Researcher: The target is a response regulator receiver from Paenibacillus, and the binder is an 89-residue miniprotein.

Target sequence: MNSLALIDDDPILLSVLEEIFGLRGLQVTAYGSPLKALEELPEARPDAVLSDCIMPHIDGFELCRKLRGSPGFTRTPIFLMSAKHSISELSKAMMSGADEYVIKPFSPDDMMKKLAETYEKKNNPVRIKPGGR

Starting binder: MTKEEALEKLEEMDEVIENADSHAEGVKNGAPLDPEAIKELEFAISEVEKTIEAIKEQIKKGNFKEDEVKEVLEFLYDKKKEYEEVLAQ

The predicted pose of the binder on its target:
Amino acid sequence: MNSLALIDDDPILLSVLEEIFGLRGLQVTAYGSPLKALEELPEARPDAVLSDCIMPHIDGFELCRKLRGSPGFTRTPIFLMSAKHSISELSKAMMSGADEYVIKPFSPDDMMKKLAETYEKKNNPVRIKPGGR
Amino acid sequence: MTKEEALEKLEEMDEVIENADSHAEGVKNGAPLDPEAIKELEFAISEVEKTIEAIKEQIKKGNFKEDEVKEVLEFLYDKKKEYEEVLAQ
């Protein structure tokens, strides 16, 4: 896992998280607008997506549903993050096709580990070794 | 219950859980288990039970997939247990 799309309408948090994940070796593309993210993500094809739940115009749940409707995103890890624990948000996140629902603040190292593990799990089906046995 | 009614019930649980959590945390930190705390914790347990049964009904009807709501169910069971333990002090 090498690339991450980061979507959050909070410009300060977006900038902080972009720097933190970039320092840890990810190629981060930051989107302050979920509408712009929806427009660009189908071509950008990031290895993973991390999005805020609550944003203007379209929320993270709708963003996730739209991405899952795209053929290129059925296996892409999509994590949704929120400022508070909410059972309605947890329910919406799970029904949107998100892989994880995470409460802010989070450990960047723990987040990267979960993203990488989810990426491997979804993109490493039962392997048949090339060239026989 | 319709799928839409079940989803609305899940959305309504946020306020129920938030209020009960406030009382449960207070009691865990030494506040007395007064009649208001008892009332709110008992109400929350009842609403959690109704919500769990609504979710199970939607699974049986095929409106919810068990894998999609597994974590929601586990969260609700954990909250019910937590509130019951606070009331049992």

What is the site like?

Modeller: It comprises the target's helical Ile87, Ser88, Leu90, Ser91, Met94 and Met95, loop residues His85, Ser86 and Asp99, and Glu100 on a strand. All structures and binding effects here are computed, with no experimental confirmation. The starting binder has no reliable placement on the target, and it is the parent until a variant outranks it.

Researcher: What does Asp14→Gln do in the binder's first helix?

Modeller: It reduces predicted binding. A short acid becomes a longer, neutral amide, but neither design docks convincingly, so contacts cannot explain the loss.

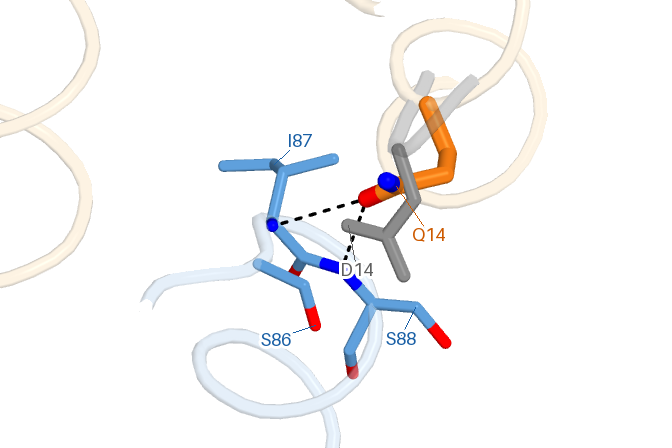
Asp14→Gln, with the old side chain gray, the new one orange, and target Ser86, Ile87 and Ser88 blue. Dashes in these pictures mark polar contacts in a single prediction; the discussion ignores those that don't recur across predictions.

Researcher: And Val72→Leu/Leu76→Tyr, in the third helix?

Modeller: Predicted binding is reduced. Both side chains grow, which might crowd their surroundings, though the binding geometry remains uncertain.

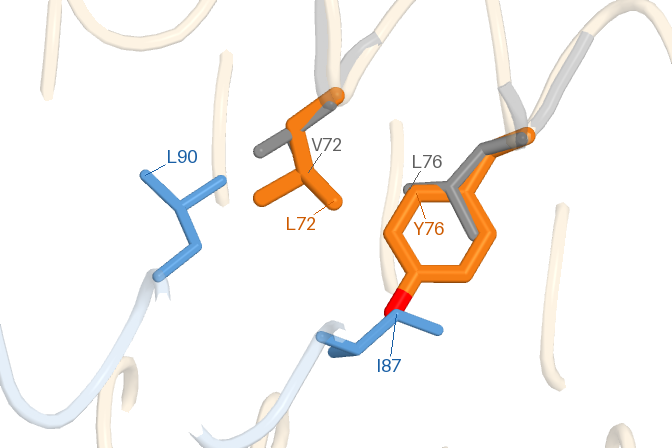
Val72→Leu/Leu76→Tyr with target Ile87 and Leu90, the parent overlaid on the variant's pose.

Researcher: What about Glu11→Ala/Phe75→Asn, spanning those two helices?

Modeller: The pair reduces predicted binding. It removes a charge and an aromatic ring together, and neither loss can be singled out.

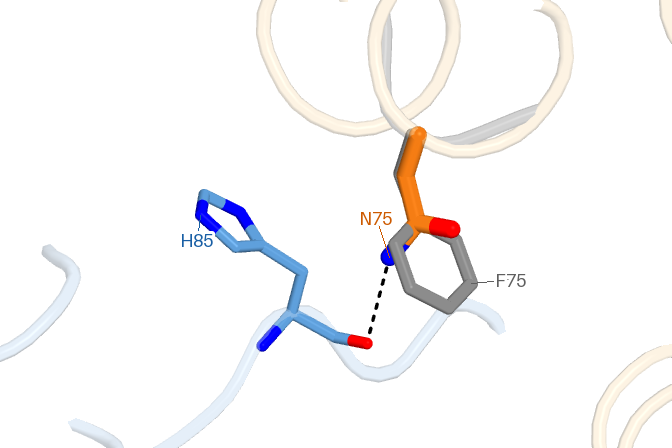
Phe75→Asn with target His85, the parent overlaid on the variant's pose.

Researcher: How does Asp14→Glu fare?

Modeller: Predicted binding is reduced. The charge is preserved, so side-chain length may matter here, although there are no dependable contacts to confirm that.

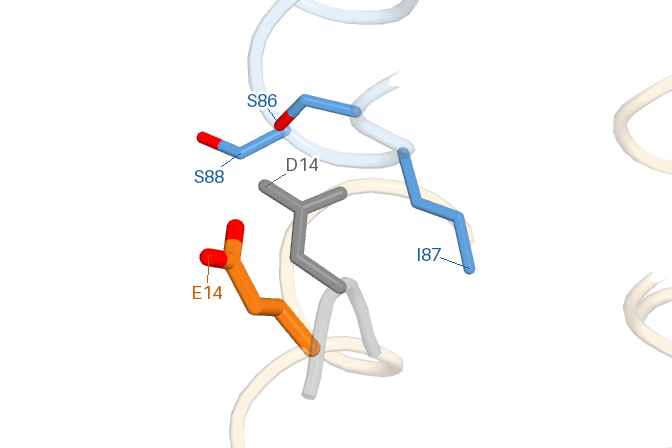
Asp14→Glu with target Ser86, Ile87 and Ser88.

Researcher: And next door, Met13→Asp?

Modeller: That leaves predicted binding essentially unchanged. Exchanging a hydrophobic side chain for an acid does not settle the binder's placement, and the parent keeps methionine.

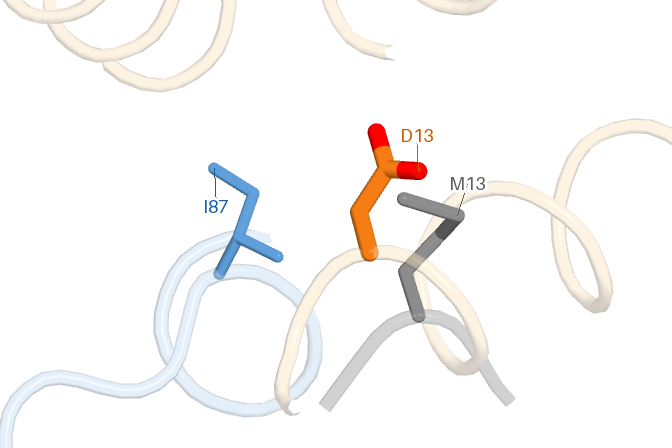
Met13→Asp with target Ile87.

Researcher: What happens with Glu71→Trp, in the third helix?

Modeller: Predicted binding stays about level. A large aromatic ring replaces the acid without producing a credible docking, so it is not carried forward.

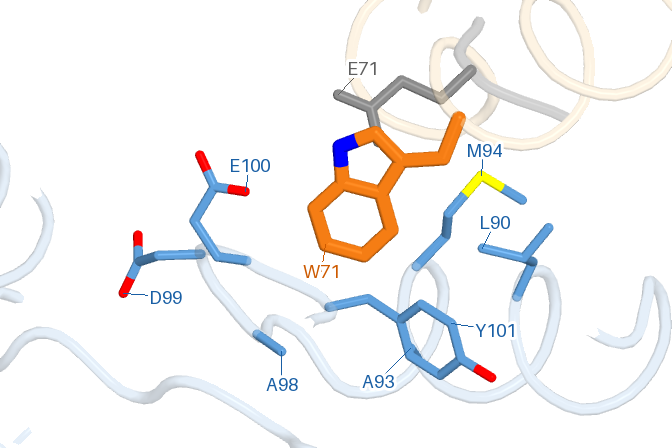
Glu71→Trp with target residues including Leu90, Met94 and Glu100.

Researcher: What about Asp14→Thr?

Modeller: It reduces predicted binding. Threonine is uncharged, and its branching near the backbone suits helices poorly, but the unresolved interface leaves the cause open.

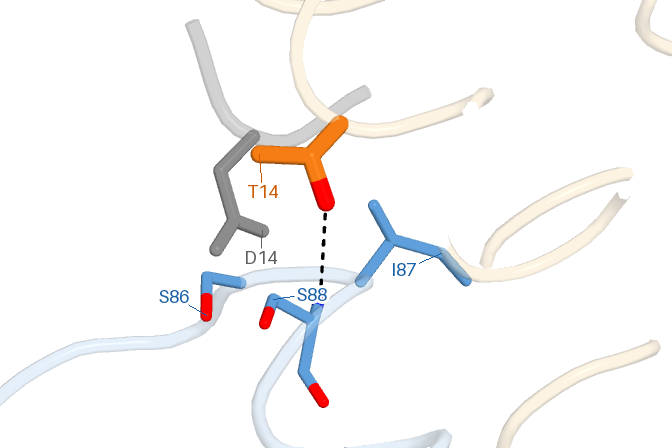
Asp14→Thr with target Ser86, Ile87 and Ser88.

Researcher: And Glu11→Asp/Phe75→Met?

Modeller: There is little difference in predicted binding. Position 11 stays acidic and position 75 hydrophobic, which may explain the tolerance. The parent stands.

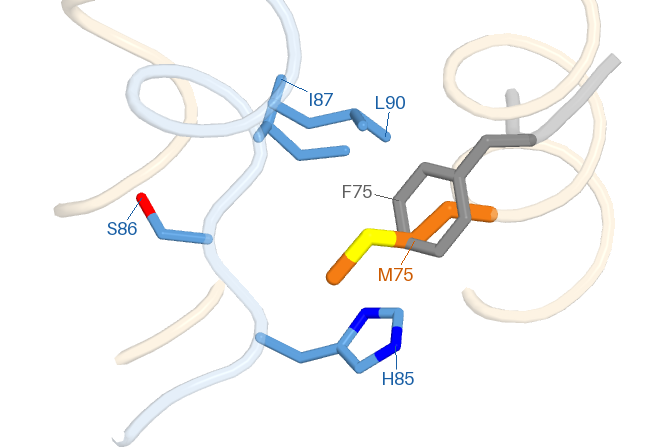
Phe75→Met with target His85, Ser86, Ile87 and Leu90.

Researcher: How about Leu7→Trp/Asp14→Thr, both in the first helix?

Modeller: Predicted binding is reduced, as with Thr14 alone. Adding a bulky ring at position 7 neither rescues that substitution nor defines where the binder sits.

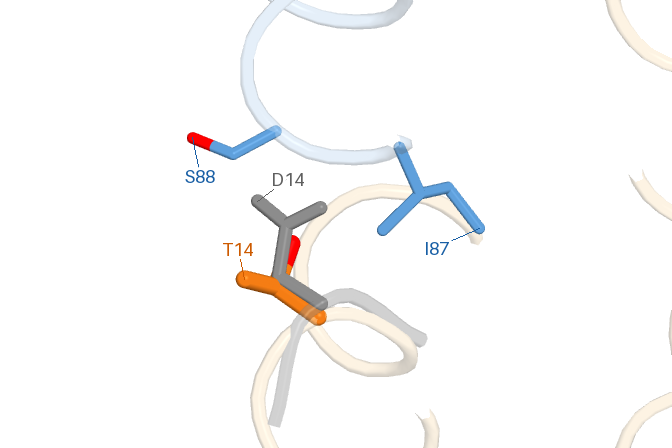
Asp14→Thr with target Ile87 and Ser88, the parent overlaid on the variant's pose.

Researcher: What of Leu10→Phe/Phe64→Glu, in the first helix and a loop?

Modeller: Together they reduce predicted binding. The helix gains a ring while the loop trades one for a charge, with no trustworthy contacts to separate the effects.

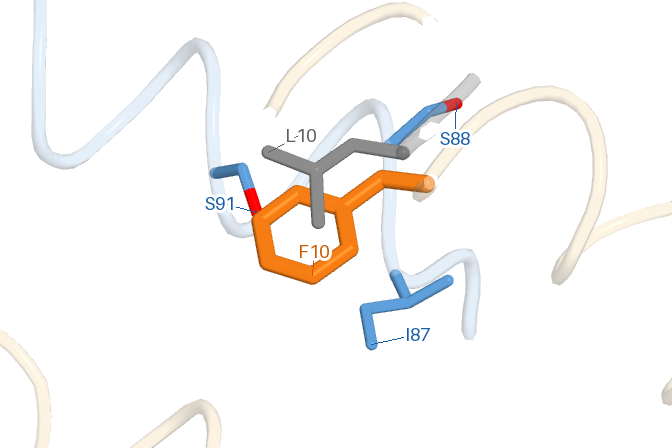
Leu10→Phe with target Ile87, Ser88 and Ser91.

Researcher: And Phe64→Leu/Glu71→Asp?

Modeller: Predicted binding is reduced. Both side chains shrink, and position 71 remains negative. The placement is too uncertain to supply a reason.

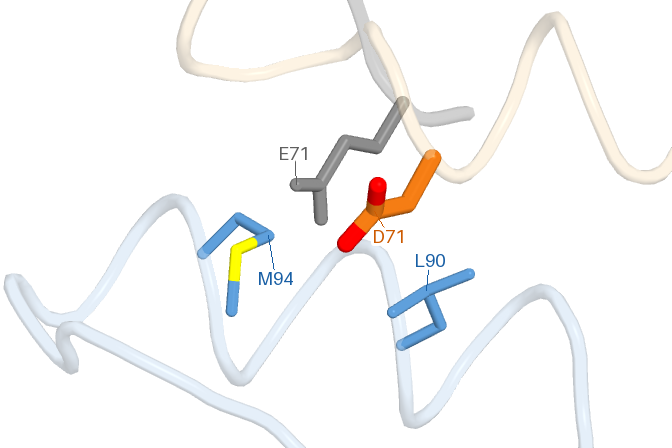
Glu71→Asp with target Leu90 and Met94.

Researcher: What does Glu71→Lys do?

Modeller: It greatly improves predicted binding. Where the parent has no settled position, this variant docks confidently, with Lys71 forming a salt bridge to target Glu100 and lying against target Met94. Lysine suits such a boundary, offering a hydrocarbon stem to the methionine and a positive tip to the acid. Since tryptophan makes little difference here, the gain probably requires more than removing a negative charge. This variant becomes the parent.

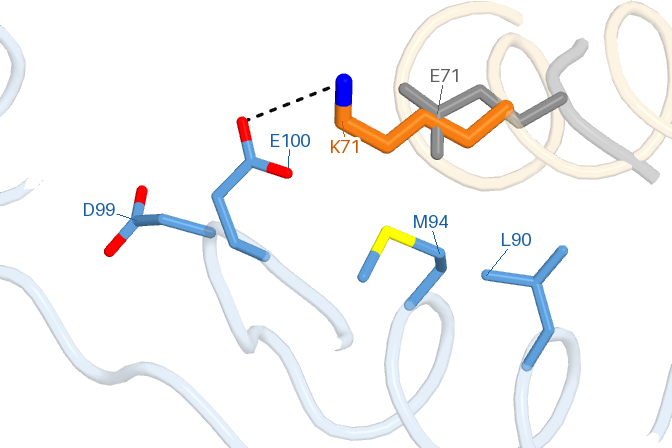
Glu71→Lys with target Leu90, Met94, Asp99 and Glu100.

Researcher: On that parent, how does Leu10→Ile/Phe75→Val fare?

Modeller: Predicted binding improves, and both substitutions are carried forward. Ile10, like the leucine before it, only grazes target Ile87, Ser88 and Ser91. Phe75 rests against target His85, Ile87 and Leu90, whereas Val75 meets just Ile87. A smaller hydrophobic group may let the helix seat more comfortably, but the contacts show no obvious gain, and neither substitution is assessed alone.

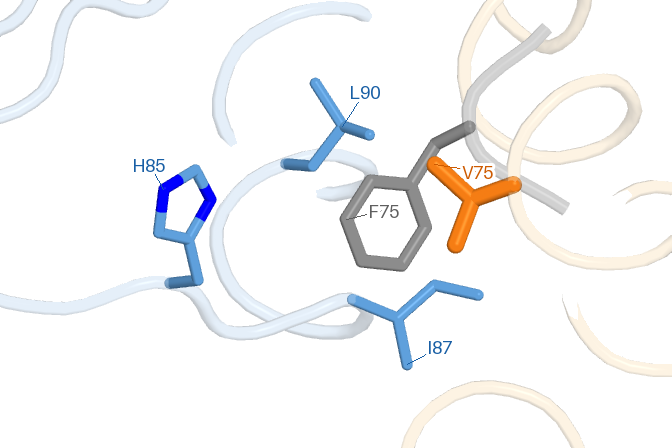
Phe75→Val with target His85, Ile87 and Leu90.

Researcher: And Ile10→His?

Modeller: Predicted binding is reduced, so isoleucine stays. Histidine turns a glancing contact into packing against target Ile87 and Ser88, plus a hydrogen bond to target Ser91. However, binder Val72 loses its contact with target Ile87. The new interactions may come at the expense of more valuable hydrophobic packing.

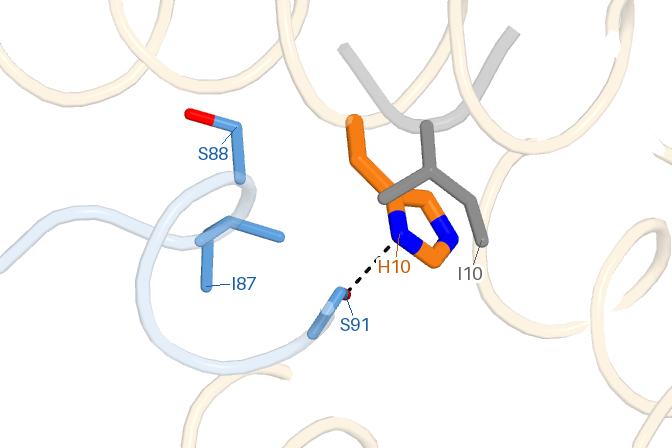
Ile10→His with target Ile87, Ser88 and Ser91.

Researcher: What about Asp14→Leu/Glu68→Leu, in the first and third helices?

Modeller: Predicted binding is sharply reduced, and the binder no longer docks reliably. In the parent, Asp14 hydrogen-bonds to target Ser86 and Ser88 and to the backbone of target Ile87 and Ser88, while Glu68 lies against target Met95. Leucine's side chain cannot accept hydrogen bonds. Losing that network is a plausible cause, consistent with the other Asp14 replacements, although Leu68 may contribute too.

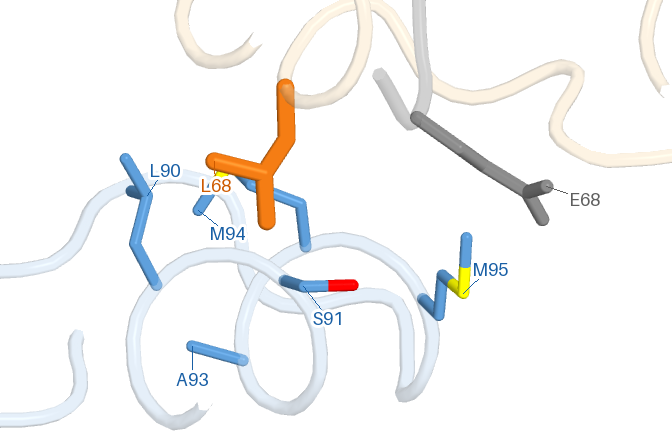
Glu68→Leu with target residues including Met94 and Met95, the variant overlaid on the parent's pose.

Researcher: And Phe64→Leu/Val69→Met, in the loop and third helix?

Modeller: This pair improves predicted binding and gives the new parent. The positions swap roles at target Met95: position 64 goes from packing to a faint touch, while position 69 does the reverse. Binder Glu68 also gains contact with target Met94. Methionine's longer, flexible side chain may reach this patch better than valine, but the credit belongs to the pair.

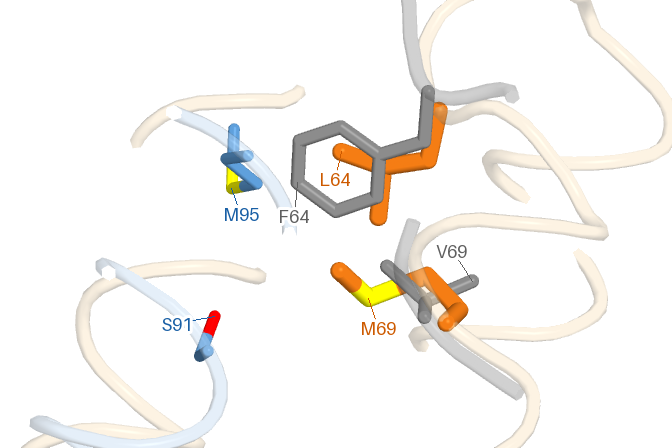
Phe64→Leu/Val69→Met with target Ser91 and Met95.

Researcher: What does Glu68→Met do?

Modeller: It greatly reduces predicted binding. Glu68 fits against target Met94 and Met95, whereas Met68 merely brushes them. A hydrophobic neighborhood evidently does not guarantee that a hydrophobic replacement will fit. Glutamate may pack through its stem while its charged end stays in water.

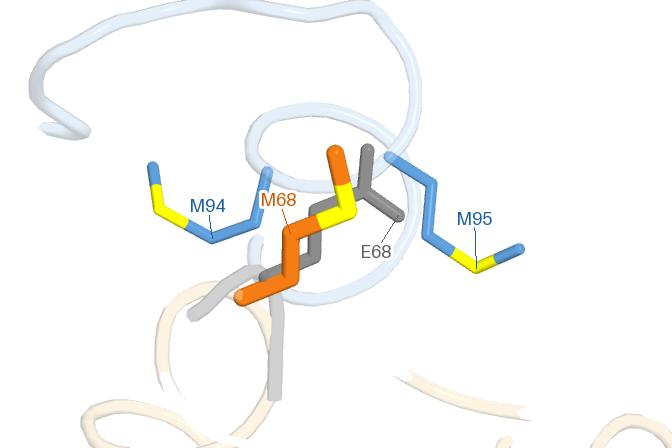
Glu68→Met with target Met94 and Met95.

Researcher: Which design ranks highest overall?

Modeller: The one carrying Leu10→Ile/Phe64→Leu/Val69→Met/Glu71→Lys/Phe75→Val. Its predicted binding is greatly improved over the start, and its interface is modelled with confidence.

Its sequence: MTKEEALEKIEEMDEVIENADSHAEGVKNGAPLDPEAIKELEFAISEVEKTIEAIKEQIKKGNLKEDEMKKVLEVLYDKKKEYEEVLAQ

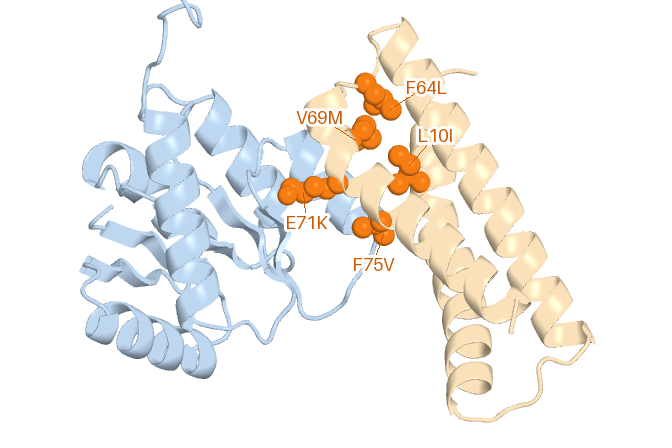
The whole final complex, with the target pale blue, the binder pale orange, and side chains differing from the start as orange spheres.

Researcher: So what does this target want from a binder?

Modeller: The predictions favor hydrophobic packing supported by two polar anchors. One is a long, positive side chain at binder position 71, pairing with target Glu100 while lying along target Leu90 and Met94. The other is a short acid, binder Asp14, accepting hydrogen bonds from the target's Ser86 to Ser88 stretch.

Binder Ile17, Val72, Val75 and Leu76 surround target Ile87 with aliphatic side chains, and both valines also reach target Leu90 in the final design. Binder Leu7, Met69 and Glu68 cover target Met95, with Glu68 extending to target Met94.

The predictions argue against replacing Asp14, even with glutamate, leaving an acid at 71, or putting histidine at 10 or methionine at 68. Enlarging positions 72 and 76 together is also disfavored, though that evidence comes from a parent with no reliable placement.